The target is a phosphocarrier protein from Gammaproteobacteria.

Target sequence: MNRHSCTLLISNKRGLHARASASLASLAACFPCDIGLGPSPEQLCNAKNILEVMMLAASPGTELHLCAEGEQAAEAVSALQQLVNDRFNEDQDSPTKP

Starting antibody Fv, numbered sequentially along each chain: VH: QVQLQESGPGLVAPSQSLSITCTVSGFFLDSSRMNWVRQPPGKGLEWLGMISYDGGTTYNSALKSRLSISKDNSKSQVFLKMNSLHTDDTARYYCARRVLQSRLYWGQGTTVTVSS VL: DIVLTQSPASLSASVGETVTITCRASGNIGDELAWYQQKQGKSPQLLVYYADELMDGVPSRFSGSGSGTQYSLKINSLQPDDFGSYYCQHFDTDILTFGGGTKLEIK

A model of the two together, with the target as the first chain:
């Protein structure tokens, strides 16, 4: 099955601002599949385009649909889910905190 | 929000050329595959061709000799040109965006009548 | 090139009936088949993609099935809003192909 989807919860403090959007789009571009991201399955932008991802203007707490179709779609969804779950490596919540 | 708006001449004489513009907003043409589809009155849908992210084009093989698709990324416009018009080219012409391979997002379409 | 043959070309049915529209491909297209609904004067709207997957918001009385070269769209318990034209569509990387359409009219 060459198609996968999930729901992403944006939880980093700044949301999908320029640097987070760039990280997301750059990671998406590593995969050969089509990748869409948006507020509903009918309103998907190209997740590989930094400006389109920024235009979603997703704040913390926003749920977005992620859909991938083609080769490595499962890997793409898993990687993008992990990036979002890791809050784009932006926030100060280090697991090594005393 | 995503919008696609086709604008064309309305009425064109046979043997002339047709030019239709699709103006888009809410997305960028360097990240979308843009398609043209037409529908003659009371008839079905016919795919005409597409222009890819990087400007590469693919055309319906039956119409390829008369078609040209181009775009201007900075103006957010996609262009369809069709030469040597016949009355059979009378149709509603749609532009459509494709992000996922399985799905098209359609404009409203514009009607072109080819008549003397 | 793939050719899609839809049948029937037109169909009359009453509210509450169940109808089936078929689409036959000239070669094996696997699951790369979509169904569109078009109401008069409107742009086509995607109902089903990958042969049997419903778009969100499409009523469960619609179902797609098939693989290889033979595909069907079934509409259970027709509602007034279901009348219009239906198109199957094959999608691949660069090329799109539409079936000839089926006009579904109220009896």
């Amino acid at each position: 099955m060459n198609r996968h989807s999930c729901t992403l919860l944006i939880s980093n403090k700044r949301g999908l601002h320029a640097r987070a959007s760039a990280s997301l789009a750059s990671l998406a571009a590593c995969f050969p599949c089509d990748i869409g991201l948006g507020p509903s399955p009918e309103q998907l932008c190209n997740a590989k385009n930094i400006l389109e991802v920024m235009m979603l203007a997703a704040s913390p707490g926003t749920e977005l649909h992620l859909c991938a179709e083609g080769e490595q779609a499962a890997e793409a969804v898993s990687a993008l889910q992990q990036l979002v779950n890791d809050r784009f490596n932006e926030d100060q919540d280090s697991p090594t905190k005393p | 929000q995503v919008q696609l708006q086709e604008s064309g001449p309305g009425l064109v004489a046979p043997s002339q050329s047709l030019s239709i513009t699709c103006t888009v907003s809410g997305f960028f043409l360097d990240s979308s595959r843009m398609n043209w589809v037409r529908q003659p009155p009371g008839k079905g849908l016919e795919w005409l061709g597409m222009i890819s992210y990087d400007g590469g084009t693919t055309y319906n093989s039956a119409l390829k000799s008369r078609l040209s698709i181009s775009k201007d990324n900075s103006k957010s416009q996609v262009f369809l040109k069709m030469n040597s018009l016949h009355t059979d080219d009378t149709a509603r012409y749609y532009c459509a965006r494709r992000v996922l391979q399985s799905r098209l997002y359609w404009g409203q379409g514009t009607t072109v009548t080819v008549s003397s | 090139d793939i050719v899609l043959t839809q049948s029937p070309a037109s169909l009359s049915a009453s509210v509450g009936e169940t109808v089936t529209i078929t689409c036959r491909a000239s070669g094996n297209i696997g699951d790369e088949l979509a169904w569109y609904q078009q109401k008069q004067g409107k742009s086509p709207q995607l109902l089903v993609y990958y042969a049997d997957e419903l778009m969100d918001g499409v009523p469960s009385r619609f179902s797609g099935s098939g693989s290889g070269t033979q595909y069907s769209l079934k509409i259970n318990s027709l509602q007034p809003d279901d009348f219009g034209s239906y198109y199957c569509q094959h999608f691949d990387t660069d090329i799109l192909t539409f079936g000839g359409g089926t006009k579904l009219e109220i009896k």

All structures and binding effects described here are computed, not measured.

## Step 1: VH 103, VL 56

Replacing VH Arg103 with Gly and VL Asp56 with Glu makes predicted binding much weaker. The arginine forms a salt bridge with target Glu69 and hydrogen-bonds to the Pro41 backbone; glycine does neither. VL Glu56 still rests on Pro41 and reaches target His65, apparently too little to compensate.

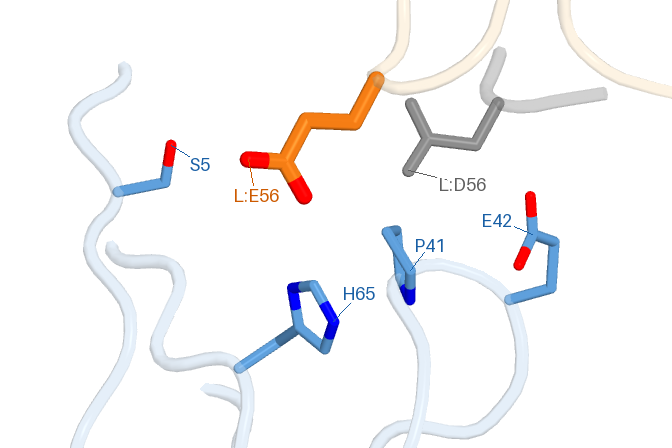
VL Asp56 to Glu near target Pro41, Glu42 and His65, with the old side chain gray, the new orange and the target blue. In every panel, a dashed line is a polar contact in that particular model; some don't hold up in repeat predictions, and the text doesn't count them.

## Step 2: VH 27, 31, 32

With VH Phe27 to Tyr, Ser31 to Met and Ser32 to Ile, predicted affinity is far lower. No reliable complex emerges. VH Ser31 hydrogen-bonds to target Asn49 and Glu52, so losing its hydroxyl is a plausible, though unisolated, cause.

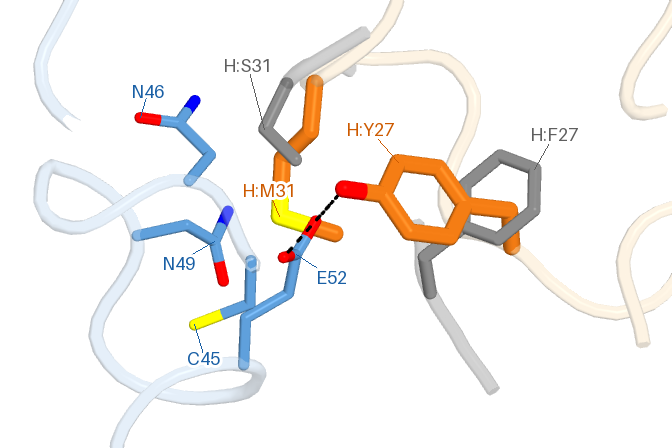
VH Ser31 to Met and Phe27 to Tyr near target Asn46, Asn49 and Glu52.

## Step 3: VH 27, VL 50

VH Phe27 to His with VL Tyr50 to Arg gives much weaker predicted binding, and the pose becomes uncertain. The phenylalanine only grazes the target, whereas the tyrosine lies against target Arg3 and hydrogen-bonds to Glu69. An arginine there might repel Arg3.

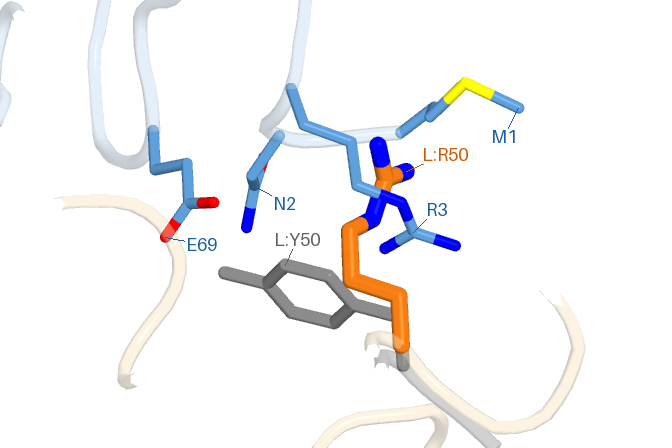
VL Tyr50 to Arg, overlaid on the parent pose, near target Arg3 and Glu69.

## Step 4: VH 33

VH Arg33 to Trp alone sharply lowers predicted affinity. The salt bridge to target Asp34 is impossible for a bulky, neutral indole, and the antibody is no longer placed with confidence.

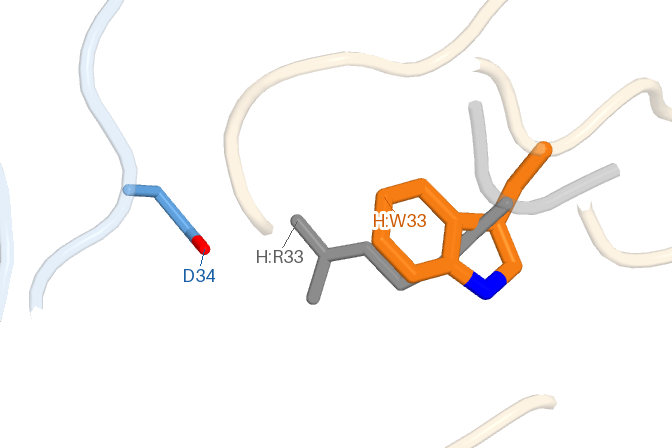
VH Arg33 to Trp beside target Asp34.

## Step 5: VH 28, 30, 53

Predicted binding is much weaker after VH Phe28 to Ser, Asp30 to Asn and Tyr53 to Asn. The phenyl ring covers Leu51, Glu52 and Met55 on a target helix; serine keeps only the backbone hydrogen bond to Glu52. Lost hydrophobic burial is the likeliest cost, since the other replaced residues make little contact.

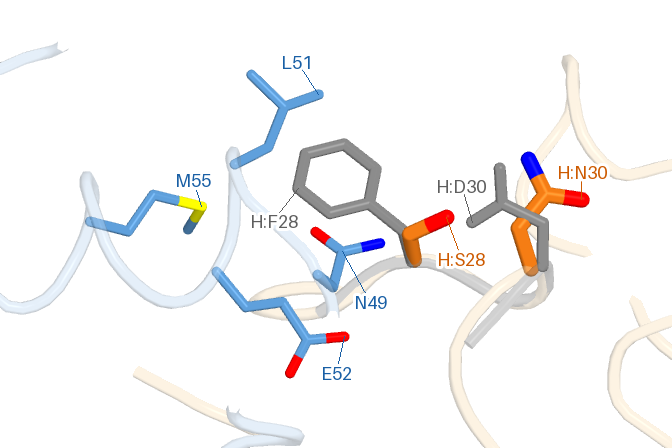
VH Phe28 to Ser and Asp30 to Asn near target Asn49, Leu51, Glu52 and Met55.

## Step 6: VH 32, 56, VL 92

VH Ser32 to His, VH Gly56 to Ser and VL Asp92 to Ser raise predicted affinity, and this variant becomes the parent sequence. Where serine only brushes target Glu52, histidine leans on it and hydrogen-bonds to it, while VH Ser31 and Arg97 lose their polar links to that residue. VH Tyr53 gains a hydrogen bond to target Asp34. The other replacements make no lasting contact, but their share cannot be separated.

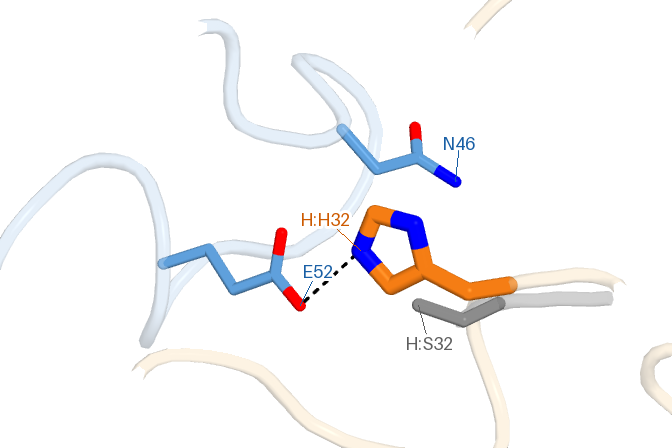
VH Ser32 to His beside target Asn46 and Glu52.

## Step 7: VL 32

With VL Glu32 to Lys, predicted binding is stronger, and the replacement joins the parent sequence. Neither residue steadily touches the target, so contacts do not explain the gain. Longer-range electrostatics may contribute.

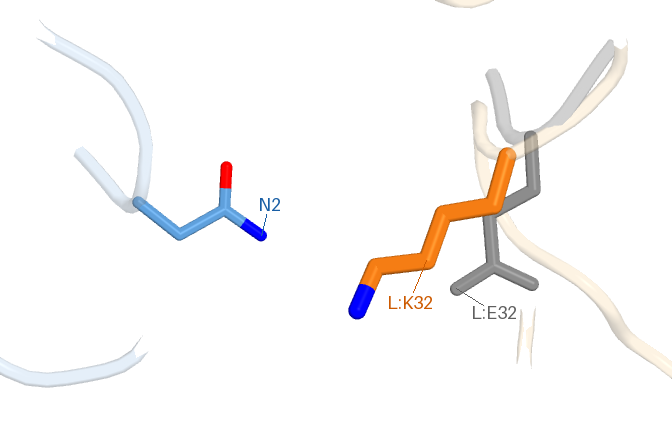
VL Glu32 to Lys near target Asn2.

## Step 8: VH 26, 32

VH Gly26 to Phe with His32 to Asn leaves predicted affinity about the same, so the parent sequence stays. The new ring meets target Met55. Asparagine preserves the hydrogen bond to target Glu52 but gives up histidine's packing against Asn46 and Glu52. Gains and losses may cancel.

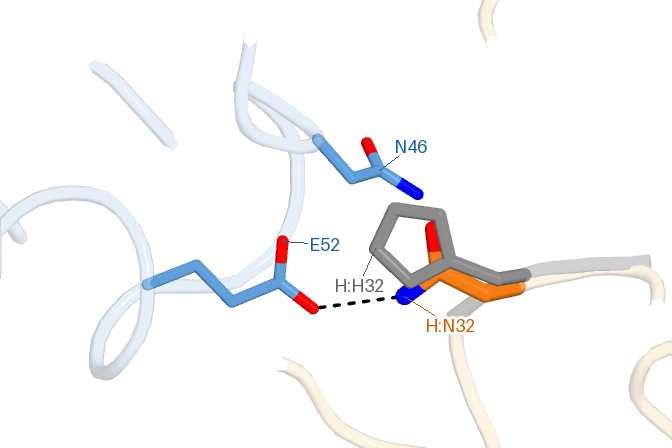
VH His32 to Asn beside target Asn46 and Glu52.

## Step 9: VH 99, 100, VL 53

Combining VH Val99 to Asp, VH Leu100 to Phe and VL Glu53 to Lys makes predicted binding far weaker. No dependable pose results. In the parent, the valine touches target Leu44, the leucine nestles among Asp34, Ile35, Leu44, Cys67 and Glu69, and the glutamate pairs with Arg3. Buried charge, crowding or repulsion could each be responsible.

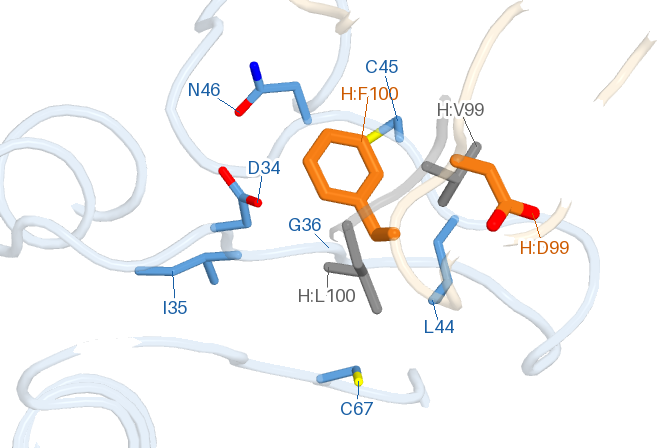
VH Leu100 to Phe and Val99 to Asp near target Ile35, Leu44 and Cys67.

## Step 10: VH 100

Predicted affinity is much lower with VH Leu100 to Arg alone, and the binding mode is unresolved. Although target Asp34 and Glu69 flank this site, its Ile35, Leu44 and Cys67 probably favor a compact hydrocarbon over a long, charged chain.

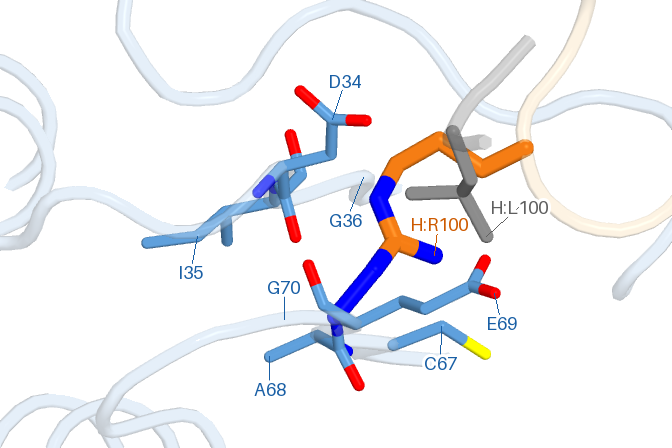
VH Leu100 to Arg near target Asp34, Ile35, Cys67 and Glu69.

## Step 11: VH 100, 101, VL 50

VH Leu100 to His, VH Gln101 to His and VL Tyr50 to Asn greatly weaken predicted binding. The complex cannot be modelled confidently. A polar ring replaces the well-fitted leucine, while the glutamine and tyrosine that lie against target Glu69 are both removed.

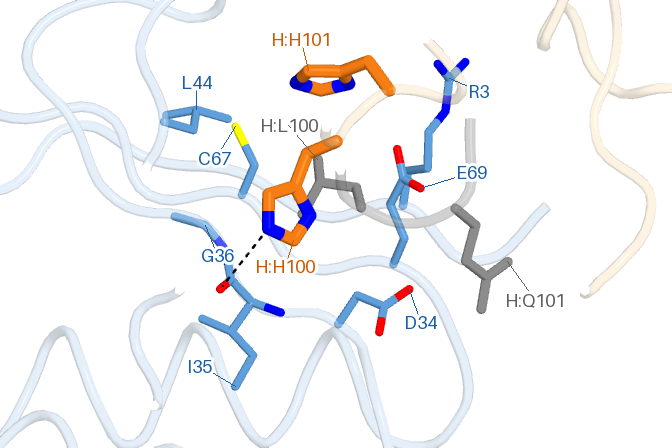
VH Leu100 to His and Gln101 to His near target Ile35, Leu44 and Glu69.

## Step 12: VH 30

With VH Asp30 to Asn, predicted affinity is essentially unchanged, and the parent sequence is kept. Either residue only skims target Asn49. This suggests that the same replacement contributes little to the loss in step 5.

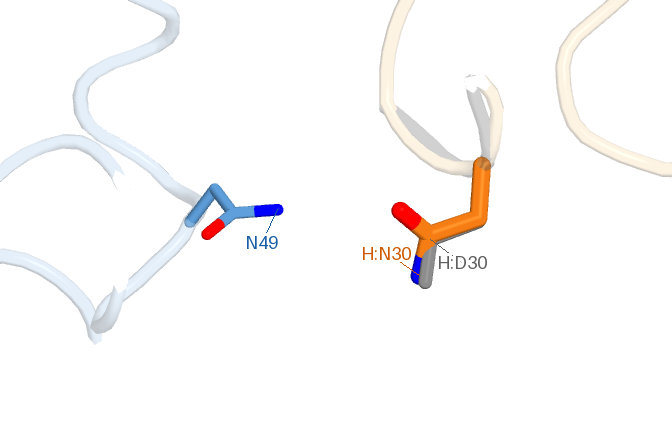
VH Asp30 to Asn beside target Asn49.

## Step 13: VH 100, VL 31

VH Leu100 to Asp with VL Asp31 to Asn yields far lower predicted affinity and no trustworthy pose. The first would put a carboxylate between target Asp34 and Glu69, at a partly hydrophobic site. The second removes the charge that pairs with target Arg3.

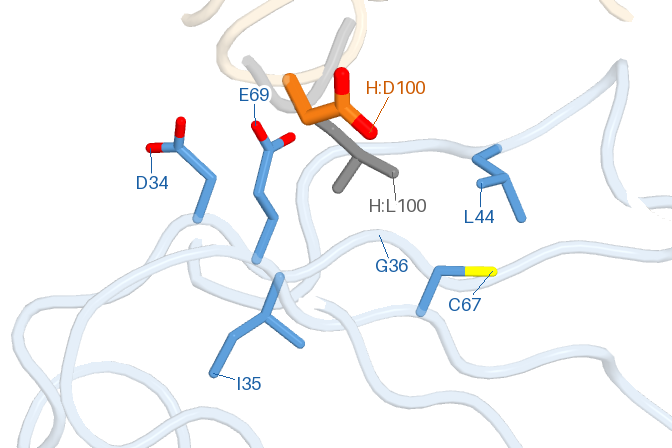
VH Leu100 to Asp near target Asp34, Leu44 and Glu69.

## Step 14: VH 105, VL 95

Predicted binding is stronger with VH Tyr105 to Leu and VL Ile95 to Val, and both enter the parent sequence. The tyrosine by now only grazes target Pro41 and Glu42, and neither new residue makes steady contact. The contacts leave this gain unexplained.

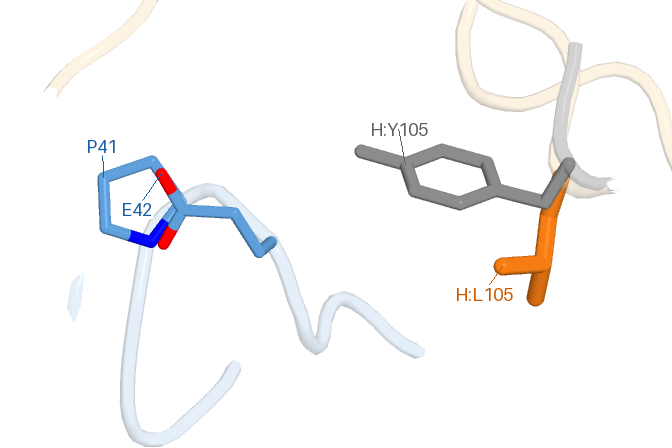
VH Tyr105 to Leu near target Pro41 and Glu42.

## Step 15: VH 32, VL 56

VH His32 to Asn with VL Asp56 to Tyr barely alters predicted affinity, and neither is retained. Asparagine again keeps the hydrogen bond to target Glu52 with less packing. Tyrosine removes a negative charge near target Glu42 and lies against it and Pro41, perhaps offsetting that loss.

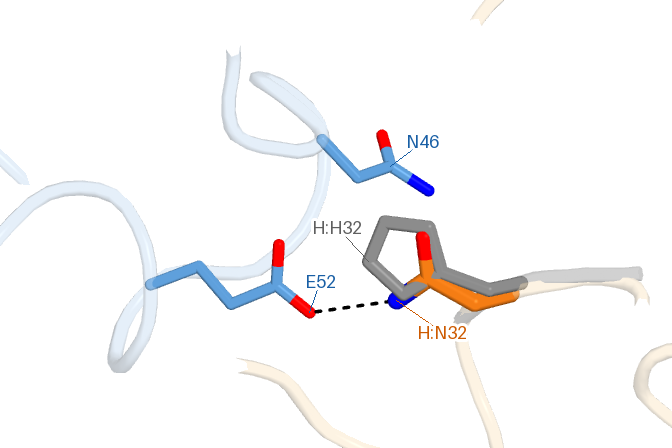
VH His32 to Asn next to target Asn46 and Glu52.

## Step 16: VH 33

VH Arg33 to Asn lowers predicted affinity. The salt bridge to target Asp34 disappears, as does the hydrogen bond from VH Tyr53. Since tryptophan also loses ground here, arginine's reach and charge appear to matter.

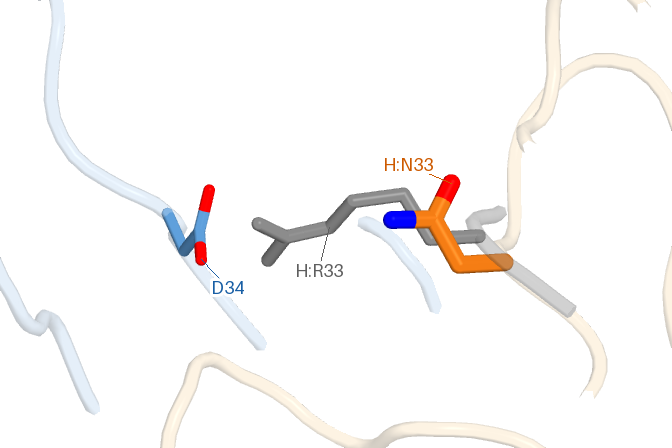
VH Arg33 to Asn beside target Asp34.

## Step 17: VH 27, 31, VL 31

After VH Phe27 to Leu, VH Ser31 to Asp and VL Asp31 to Pro, predicted binding is much weaker. The new aspartate hydrogen-bonds to target Asn46 and Asn49 but brings negative charge close to Glu52. Proline forfeits the salt bridge to target Arg3, while leucine remains peripheral. Both electrostatic changes plausibly hurt.

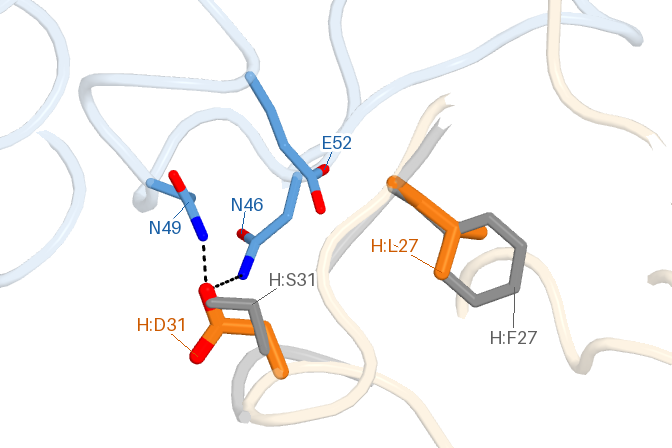
VH Ser31 to Asp and Phe27 to Leu near target Asn46, Asn49 and Glu52.

## Step 18: VH 102, 103, VL 53

VH Ser102 to Arg, VH Arg103 to Tyr and VL Glu53 to Trp give lower predicted affinity. The new arginine takes over the old one's links to target Glu69 and Pro41. However, serine's hydrogen bonds to Glu69 are gone, tryptophan loses the salt bridge to target Arg3, and VH Leu100 slips away from target Ile35 and Cys67.

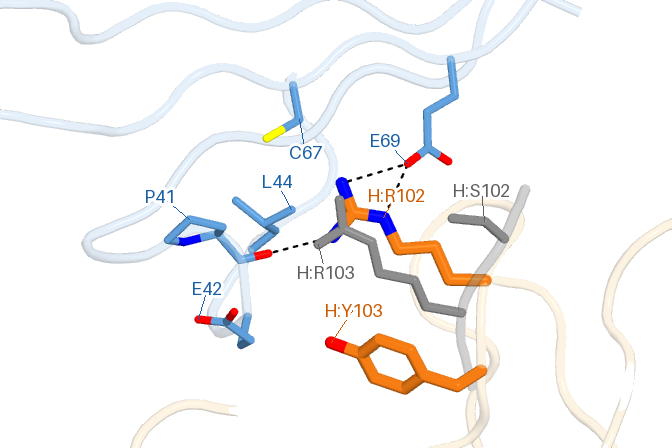
VH Ser102 to Arg and Arg103 to Tyr near target Pro41, Glu42 and Glu69.

## What the target asks of a binder

The best design, from step 14, has much higher predicted affinity than the start and a confidently modelled interface. It carries VH His32, Ser56 and Leu105 with VL Lys32, Ser92 and Val95.

Final sequence: VH: QVQLQESGPGLVAPSQSLSITCTVSGFFLDSHRMNWVRQPPGKGLEWLGMISYDGSTTYNSALKSRLSISKDNSKSQVFLKMNSLHTDDTARYYCARRVLQSRLLWGQGTTVTVSS VL: DIVLTQSPASLSASVGETVTITCRASGNIGDKLAWYQQKQGKSPQLLVYYADELMDGVPSRFSGSGSGTQYSLKINSLQPDDFGSYYCQHFSTDVLTFGGGTKLEIK

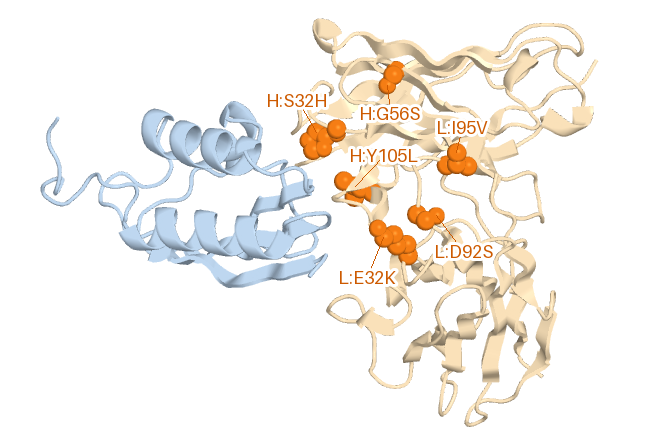
The final complex, with the target pale blue, the antibody pale orange and side chains that differ from the start as orange spheres.

The predictions favor hydrophobic anchors surrounded by matched charges. Leucine at VH 100 fits against target Ile35, Leu44 and Cys67, and an aromatic ring at VH 28 covers Leu51 and Met55. Target Asp34 wants arginine at VH 33. Target Glu69 suits VH Ser102, VH Arg103 and VL Tyr50, while Arg3 suits acids at VL 31 and 53. Around target Asn46, Asn49 and Glu52, neutral hydrogen-bonding side chains are favored: serine at VH 31, and histidine or perhaps asparagine at VH 32.

The predictions argue against charged or ring-bearing side chains at VH 100, a small residue at VH 28, an acid at VH 31 and breaking the salt bridges to target Asp34, Glu69 or Arg3. Single replacements support these preferences only at VH 33 and 100; the rest are inferred from combined changes. Positions with little direct contact remain worth varying, as VL Lys32 shows.